Target, a DUF4145 domain-containing protein from Rhizobiaceae: MVNFETATYDELDEHAMQQLVMDNSAVSAILRGHLFVEGVIEQLVRRALPKPDAIMGKGNLNFDMKIDLARALDVLSDQHVSQFRAINRIRNRYAHDAGYQVTVAELNAFKFDWAESQNKAFEVSVARGPDEAARIATVFLCWEALSLIKTPIDTGSVG

Starting minibinder: MRFRERAQALLDAIVASDDTDESERRVRRFEQELPDSGSYTEASRLIVSIMFALVEHLREERQ

Predicted starting complex, target first:
Amino acid sequence: MVNFETATYDELDEHAMQQLVMDNSAVSAILRGHLFVEGVIEQLVRRALPKPDAIMGKGNLNFDMKIDLARALDVLSDQHVSQFRAINRIRNRYAHDAGYQVTVAELNAFKFDWAESQNKAFEVSVARGPDEAARIATVFLCWEALSLIKTPIDTGSVG
Amino acid sequence: MRFRERAQALLDAIVASDDTDESERRVRRFEQELPDSGSYTEASRLIVSIMFALVEHLREERQ
């Protein structure tokens, strides 16, 4: 990781090239997955509120605030909150740390009751590199989020 | 009809099957059936890519 305060010109030049070369695969998946998850959270919150535009209509809630609201409305389990905060942390790391590359350890926070096939697909992707691992883990996270939309909220909290 | 359910079912079938040549044919058929529309484009291609890699991984384990 490059510290812009202490890095030499040569280190900064090398860092810029690495960002240009590496920027598209894991970063793109995380950014797109983060947007998709945010959309799911918004939908769950809107379904649970009689007048959702009163709080959401101005576009002034960030991702963490939407999670907090979803928790207050009991439309996300603690496990889903943990998973969605994990993708938000990784997205923020990409936004604020030049040279950041997500680790497999960080991606393990996306897991919840993955099928054997999903675990094997992830293992195969890890062997192909951390970018592929991030892309696959993000797809599986988005699939978990999508499953929440299919279920009406009238049953209350999910165990 | 729903991409996620079809993709997950195929991933499960690949892992459960002894027949990696049949698994490969199923992945190729799945790939041919993908829509051209944009919302599926990169996620679909990624999933298909990992399905082929999983088939190859299993083929190598079973030599």

All structures and binding changes described here are computed predictions, unconfirmed by measurement.

## Design 1

With R2S, S39R and I47L in the starting binder, predicted affinity rises. Leu47, on helix 3, keeps the target's Trp143 and trades its Val139 for Met17, another nonpolar partner. Loop residue Ser2 rests against target Tyr9, whereas Arg2 only grazed the target's like-charged Lys150. Arg39 finds no lasting partner. No replacement can be credited alone, and all three enter the running best.

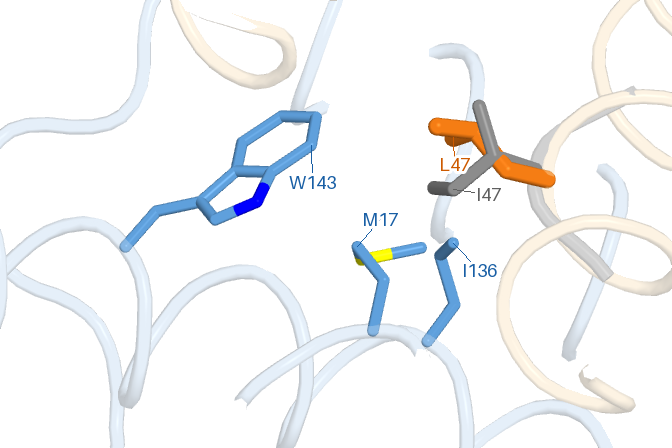
I47L near target Met17, Ile136 and Trp143, with the old binder overlaid on the new pose (old side chain gray, new orange, target residues blue). Each close-up shows one of several predicted models, with close polar atoms joined by dashes; some don't hold up in repeat predictions, and the text doesn't count them.

## Design 2

E42A, S49A and I50L are predicted to weaken binding. Ala49 lacks serine's hydroxyl, and the hydrogen bonds to target Arg128 disappear, a plausible cost. Leu50 shifts from the target's Arg128 and Glu132 toward its Val124 and Ile136, while Ala42 still touches target Val21. The running best stands.

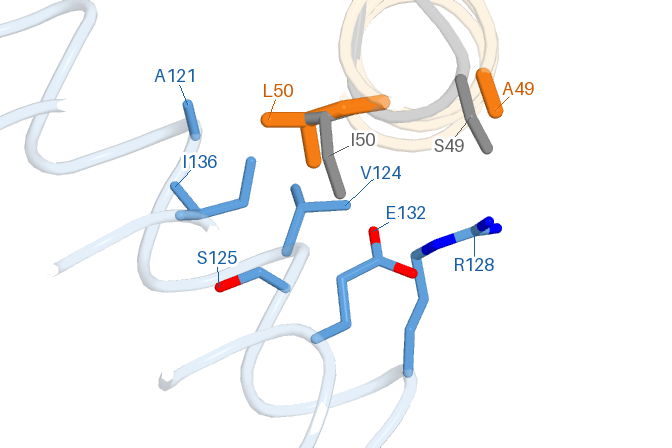
I50L and S49A beside target Val124, Arg128, Glu132 and Ile136.

## Design 3

Combining E5N, D12G and L54F makes predicted affinity fall sharply. The complex cannot be modelled reliably, so only the old contacts offer clues. On helix 1, Glu5 formed a salt bridge with target Lys150, and Asp12 hydrogen-bonded to target Ser117. Asparagine lacks the charge and glycine the side chain to preserve these. Phe54 may also crowd target Lys120.

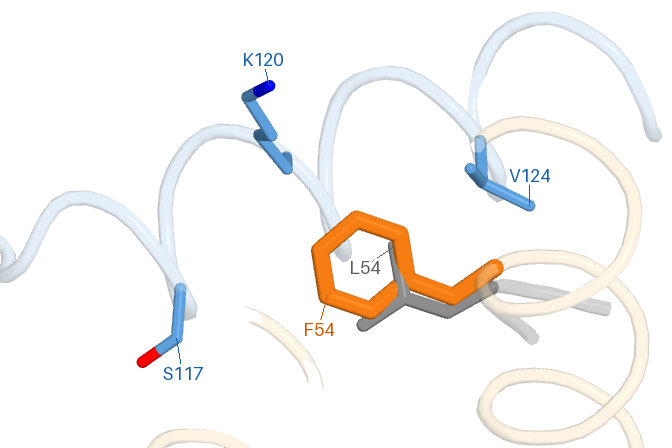
L54F near target Ser117, Lys120 and Val124.

## Design 4

The predicted effect of F3H, R4Y, S49Q and A53Y is strongly negative. His3 gives up packing against target Met17, and positions 3 and 4 lose their hydrogen bonds to target Asp13. Tyr4 still touches target Trp143 but no longer bonds to its backbone. Tyr53 gains a hydrogen bond to target Arg128 as Gln49 lets go of it, apparently too little compensation.

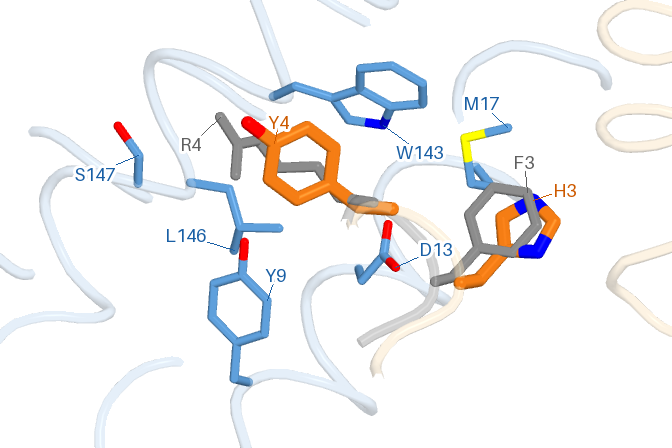
R4Y and F3H among target Asp13, Met17 and Trp143.

## Design 5

L11F and L47I leave predicted binding about the same. Phe11, on helix 1, keeps the target's Phe140 and reaches its Ala121, while Ile47 holds target Trp143 but loses Met17. The changes may offset each other, or both sites may simply tolerate related hydrophobic shapes. Neither is carried forward.

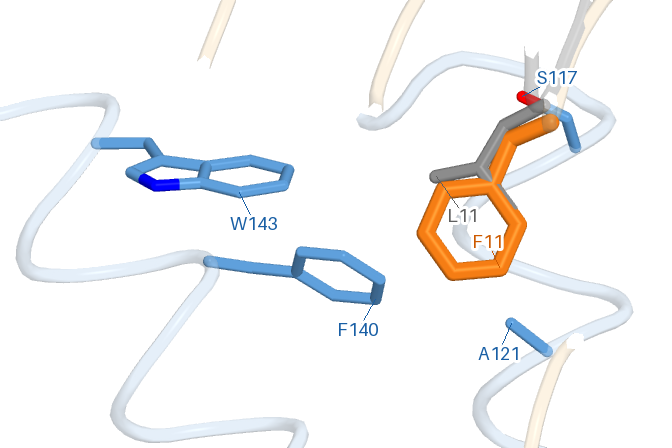
L11F with target Ala121, Phe140 and Trp143.

## Design 6

With D12Y, E42Y, A43V and I50Q, the modelled interaction gets much weaker. No dependable bound arrangement emerges. Polar glutamine may be a poor substitute for Ile50, which lay against the target's Ala121, Ser125, Arg128 and Glu132, and tyrosine may not reproduce Asp12's bond to target Ser117.

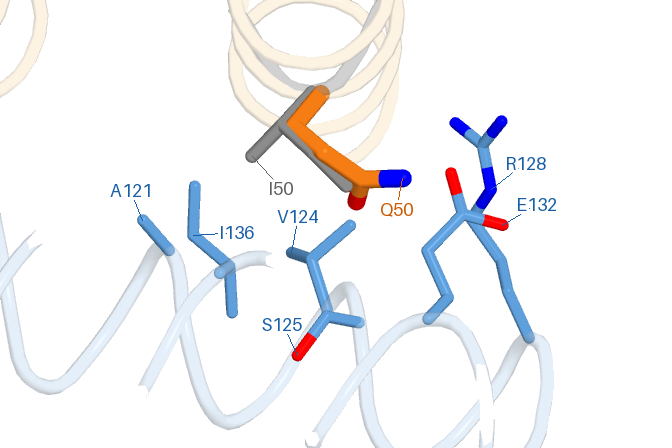
I50Q overlaid on the earlier pose, near target Ala121, Ser125, Arg128 and Glu132.

## Design 7

S2H, E42W and L54D are predicted to diminish binding greatly. The old residues touched target Tyr9, Val21 and Lys120, respectively, but the new binder's placement is uncertain. Although aspartate might seem a good match for lysine, Leu54 probably uses the hydrocarbon stem of Lys120, which a short, charged side chain would cover poorly.

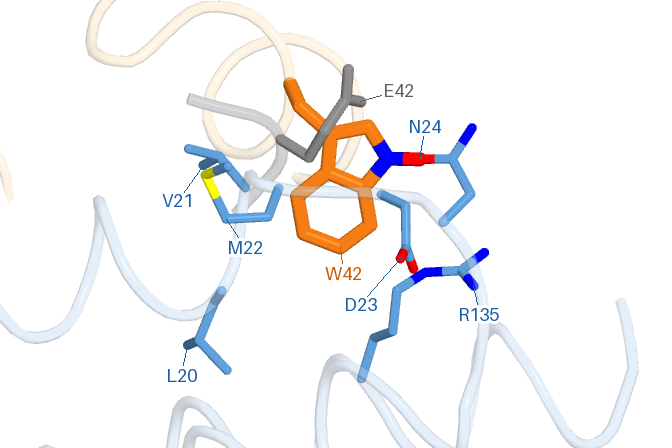
E42W beside target Val21, Met22 and Arg135.

## Design 8

After R4W, A7G and L54V, predicted affinity falls steeply. Trp4 loses arginine's hydrogen bond to the backbone of target Trp143, and Gly7 lacks the methyl group that touched the same residue. Glycine may also loosen helix 1. Val54 adds contacts with target Ala121 and Val124, but these do not rescue the combination.

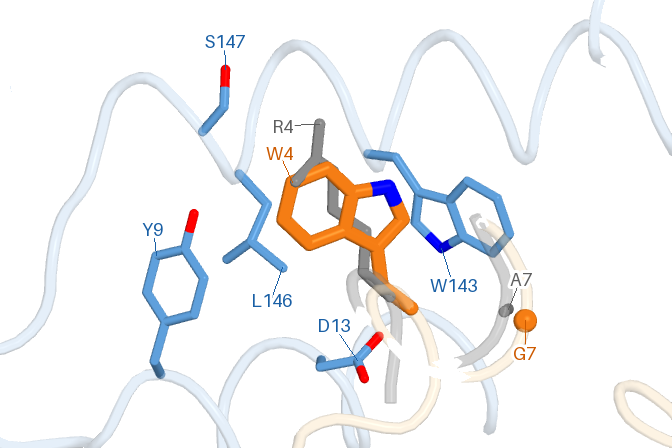
R4W and A7G around target Asp13 and Trp143.

## Design 9

The predicted effect of E42L, A43D and S44V is roughly neutral. Asp43 exchanges packing against the target's Met17 and Val21 for salt bridges with its Arg32 and Arg135. Leu42 moves to target Asp23 and Arg135, and Val44 settles against target Met17. Lost packing and the cost of stripping water from charges may cancel the gains. Design 1 remains the running best.

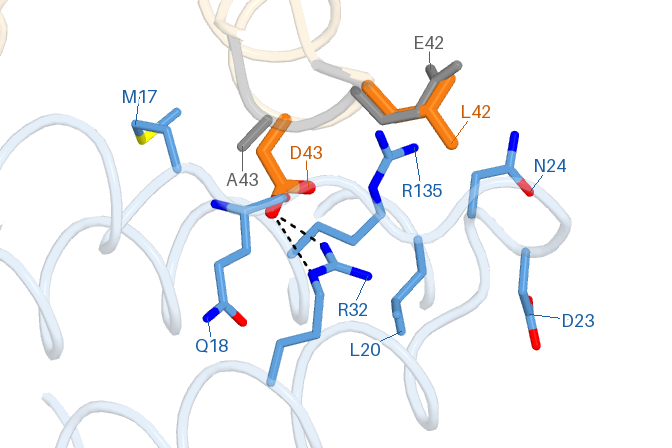
E42L and A43D near target Met17, Asp23, Arg32 and Arg135.

## Design 10

P35E and L54K make the modelled interaction far weaker. No trustworthy complex results. Loop residue Pro35 had no stable target partner, though it may have shaped the binder. Lys54 would put a positive charge beside target Lys120, so repulsion is one possible explanation.

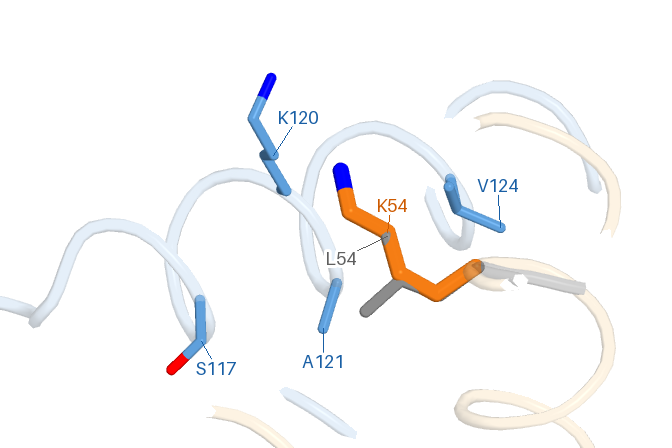
L54K overlaid on the earlier pose, beside target Lys120, Ala121 and Val124.

## Design 11

Q8L, A43L, L47I and I50L are predicted to boost binding. Leu8 surrenders hydrogen bonds to the target's Ser117 and Gln118 but reaches its Trp143. Leu43 keeps target Met17 and Val21 and extends to Val139, while Ile47 releases Met17. Leu50 again meets target Val124 and Ile136. Elsewhere, binder Phe3 gains target Trp143, and binder Glu61 pairs with target Lys120.

Broader hydrophobic coverage probably helps, although I50L also appeared in design 2, so its own contribution is unclear. All four replacements join the running best.

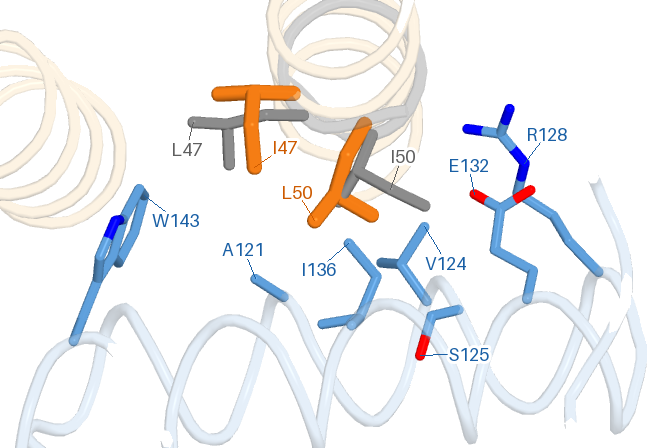
I50L and L47I with target Val124, Ile136 and Trp143.

## Design 12

For R4V, L11H, R39Y and L46W, the predicted effect is severely negative. The binder cannot be placed with confidence. Valine cannot supply Arg4's side-chain hydrogen bonds, and tyrosine removes the salt bridge Arg39 now makes with target Glu14. His11 brings polarity toward target Phe140, while tryptophan may overfill Leu46's space among target Val21, Glu132, Arg135 and Ile136.

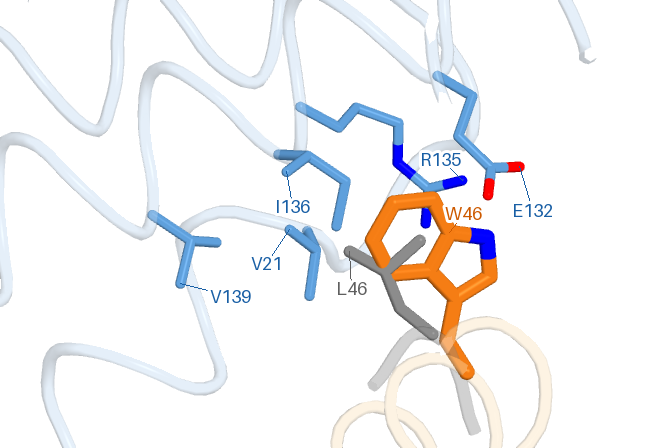
L46W overlaid on the earlier pose, among target Val21, Glu132, Arg135 and Ile136.

## Design 13

L11E and L58G are predicted to weaken binding substantially. Glu11 only brushes target Phe140, suggesting that a carboxylate suits this aromatic surface poorly. Gly58, on helix 3, loses leucine's contact with target Lys120. Binder Arg4 also loses hydrogen bonds to target Asp13 and Trp143, so the disturbance extends beyond the replaced sites.

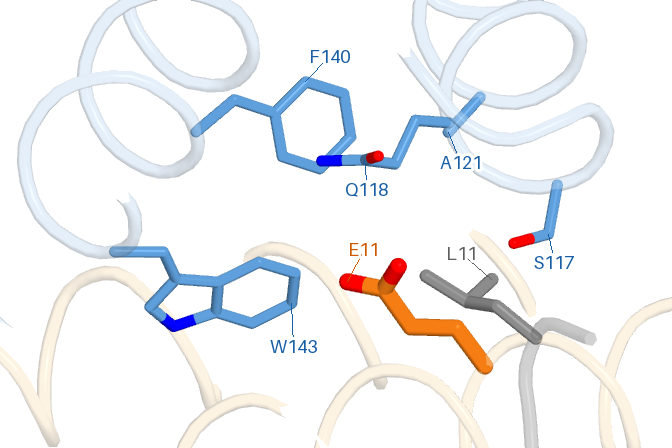
L11E near target Ser117 and Phe140.

## Design 14

With A7S and E42P, the modelled interaction gets stronger. The local contacts do not explain why: Ser7 still touches target Trp143, and Pro42 keeps target Val21 and Met22. Proline may steady the start of helix 3, and nearby binder Ser37 gains a backbone hydrogen bond to target Gln18. Both replacements pass into the running best.

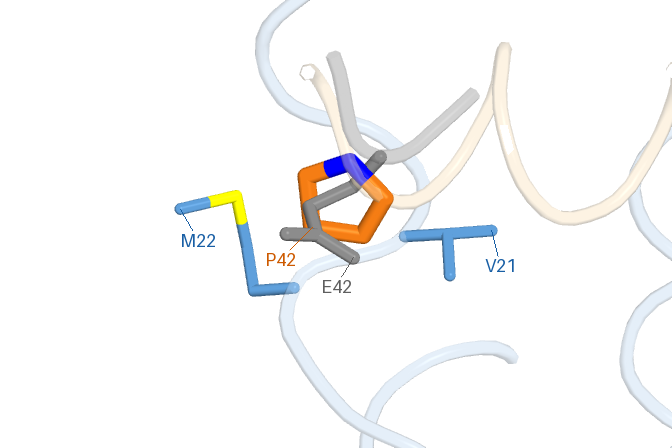
E42P beside target Val21 and Met22.

## Design 15

Introducing L8Q, V15A, P42L and L43I makes predicted affinity fall markedly. Gln8 recovers its hydrogen bonds but leaves target Trp143. The smaller Ala15 loses target Glu116 and Lys120, Leu42 loses target Met22, and Ile43 retains only target Met17. Packing shrinks at every replaced site, apparently outweighing the restored bonds.

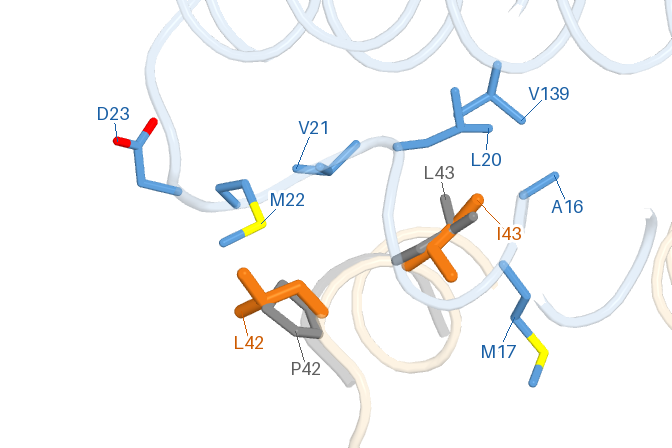
L43I and P42L near target Met17, Val21, Met22 and Val139.

## Design 16

P42G and L50V are predicted to diminish binding. Gly42 scarcely reaches target Val21, and the shorter Val50 keeps the target's Ala121 and Ile136 but loses its Val124 and Ser125. Both side chains seem too small to cover their patches.

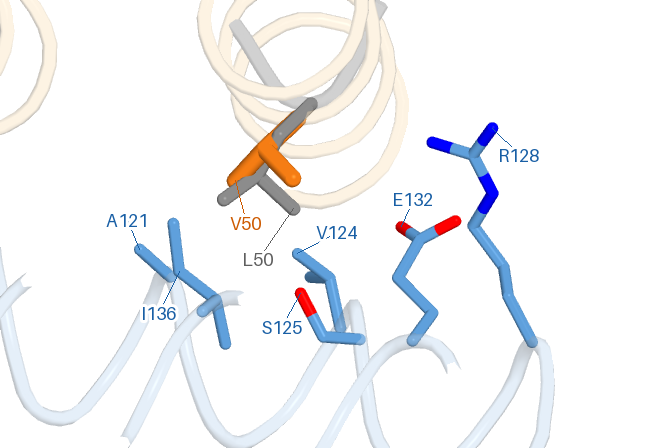
L50V among target Ala121, Val124, Ser125 and Ile136.

## Design 17

With L8V and L11H, the modelled interaction gets much weaker. No reliable bound structure is available to explain it. The two leucines covered target Trp143 and Phe140, which a shorter valine and a more polar histidine probably do less well.

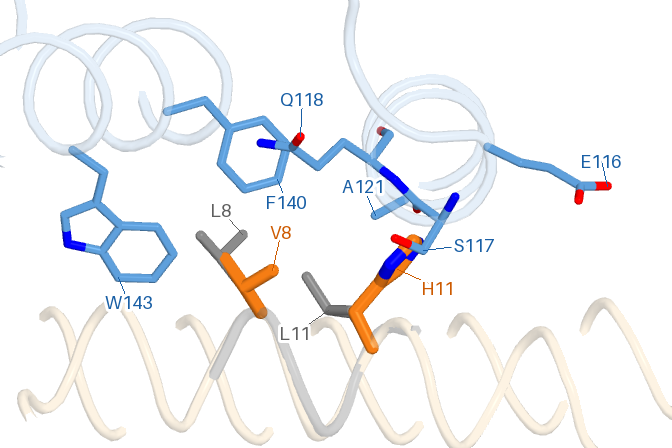
L11H and L8V overlaid on the earlier pose, near target Gln118, Phe140 and Trp143.

## The resulting binder

Design 14 is best overall and is predicted to bind far more strongly than the start. It carries R2S, A7S, Q8L, S39R, E42P, A43L and I50L, with position 47 back at isoleucine.

Final sequence: MSFRERSLALLDAIVASDDTDESERRVRRFEQELPDSGRYTPLSRLIVSLMFALVEHLREERQ

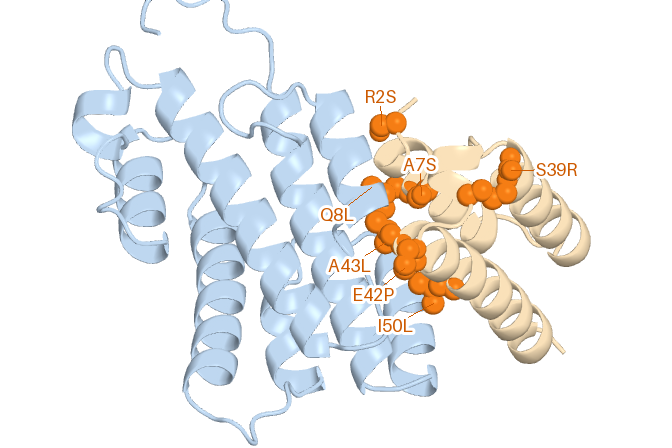
The final complex, with the target pale blue, the binder pale orange and side chains that differ from the start as orange spheres.

## What the predictions favor

Because replacements came in groups, preferences at single positions are inferences. The predictions favor hydrophobic side chains along two binder helices. On helix 1, Phe3, Leu8 and Leu11 cover the target's Trp143 and Phe140, and Val15 reaches its Lys120. On helix 3, Pro42 and Leu43 meet the target loop around Val21, Ile47 meets target Trp143, and Leu46, Leu50 and Leu54 span target Ile136, Val124 and Lys120.

Around that surface, the predictions favor keeping specific polar pairs: binder Arg4 with target Asp13 and the Trp143 backbone, Asp12 with target Ser117, Ser49 with target Arg128, and Glu5 and Glu61 with target Lys150 and Lys120. They argue against polar residues at binder positions 11 and 50, either charge at 54, replacing Arg4, and shrinking contact residues to glycine.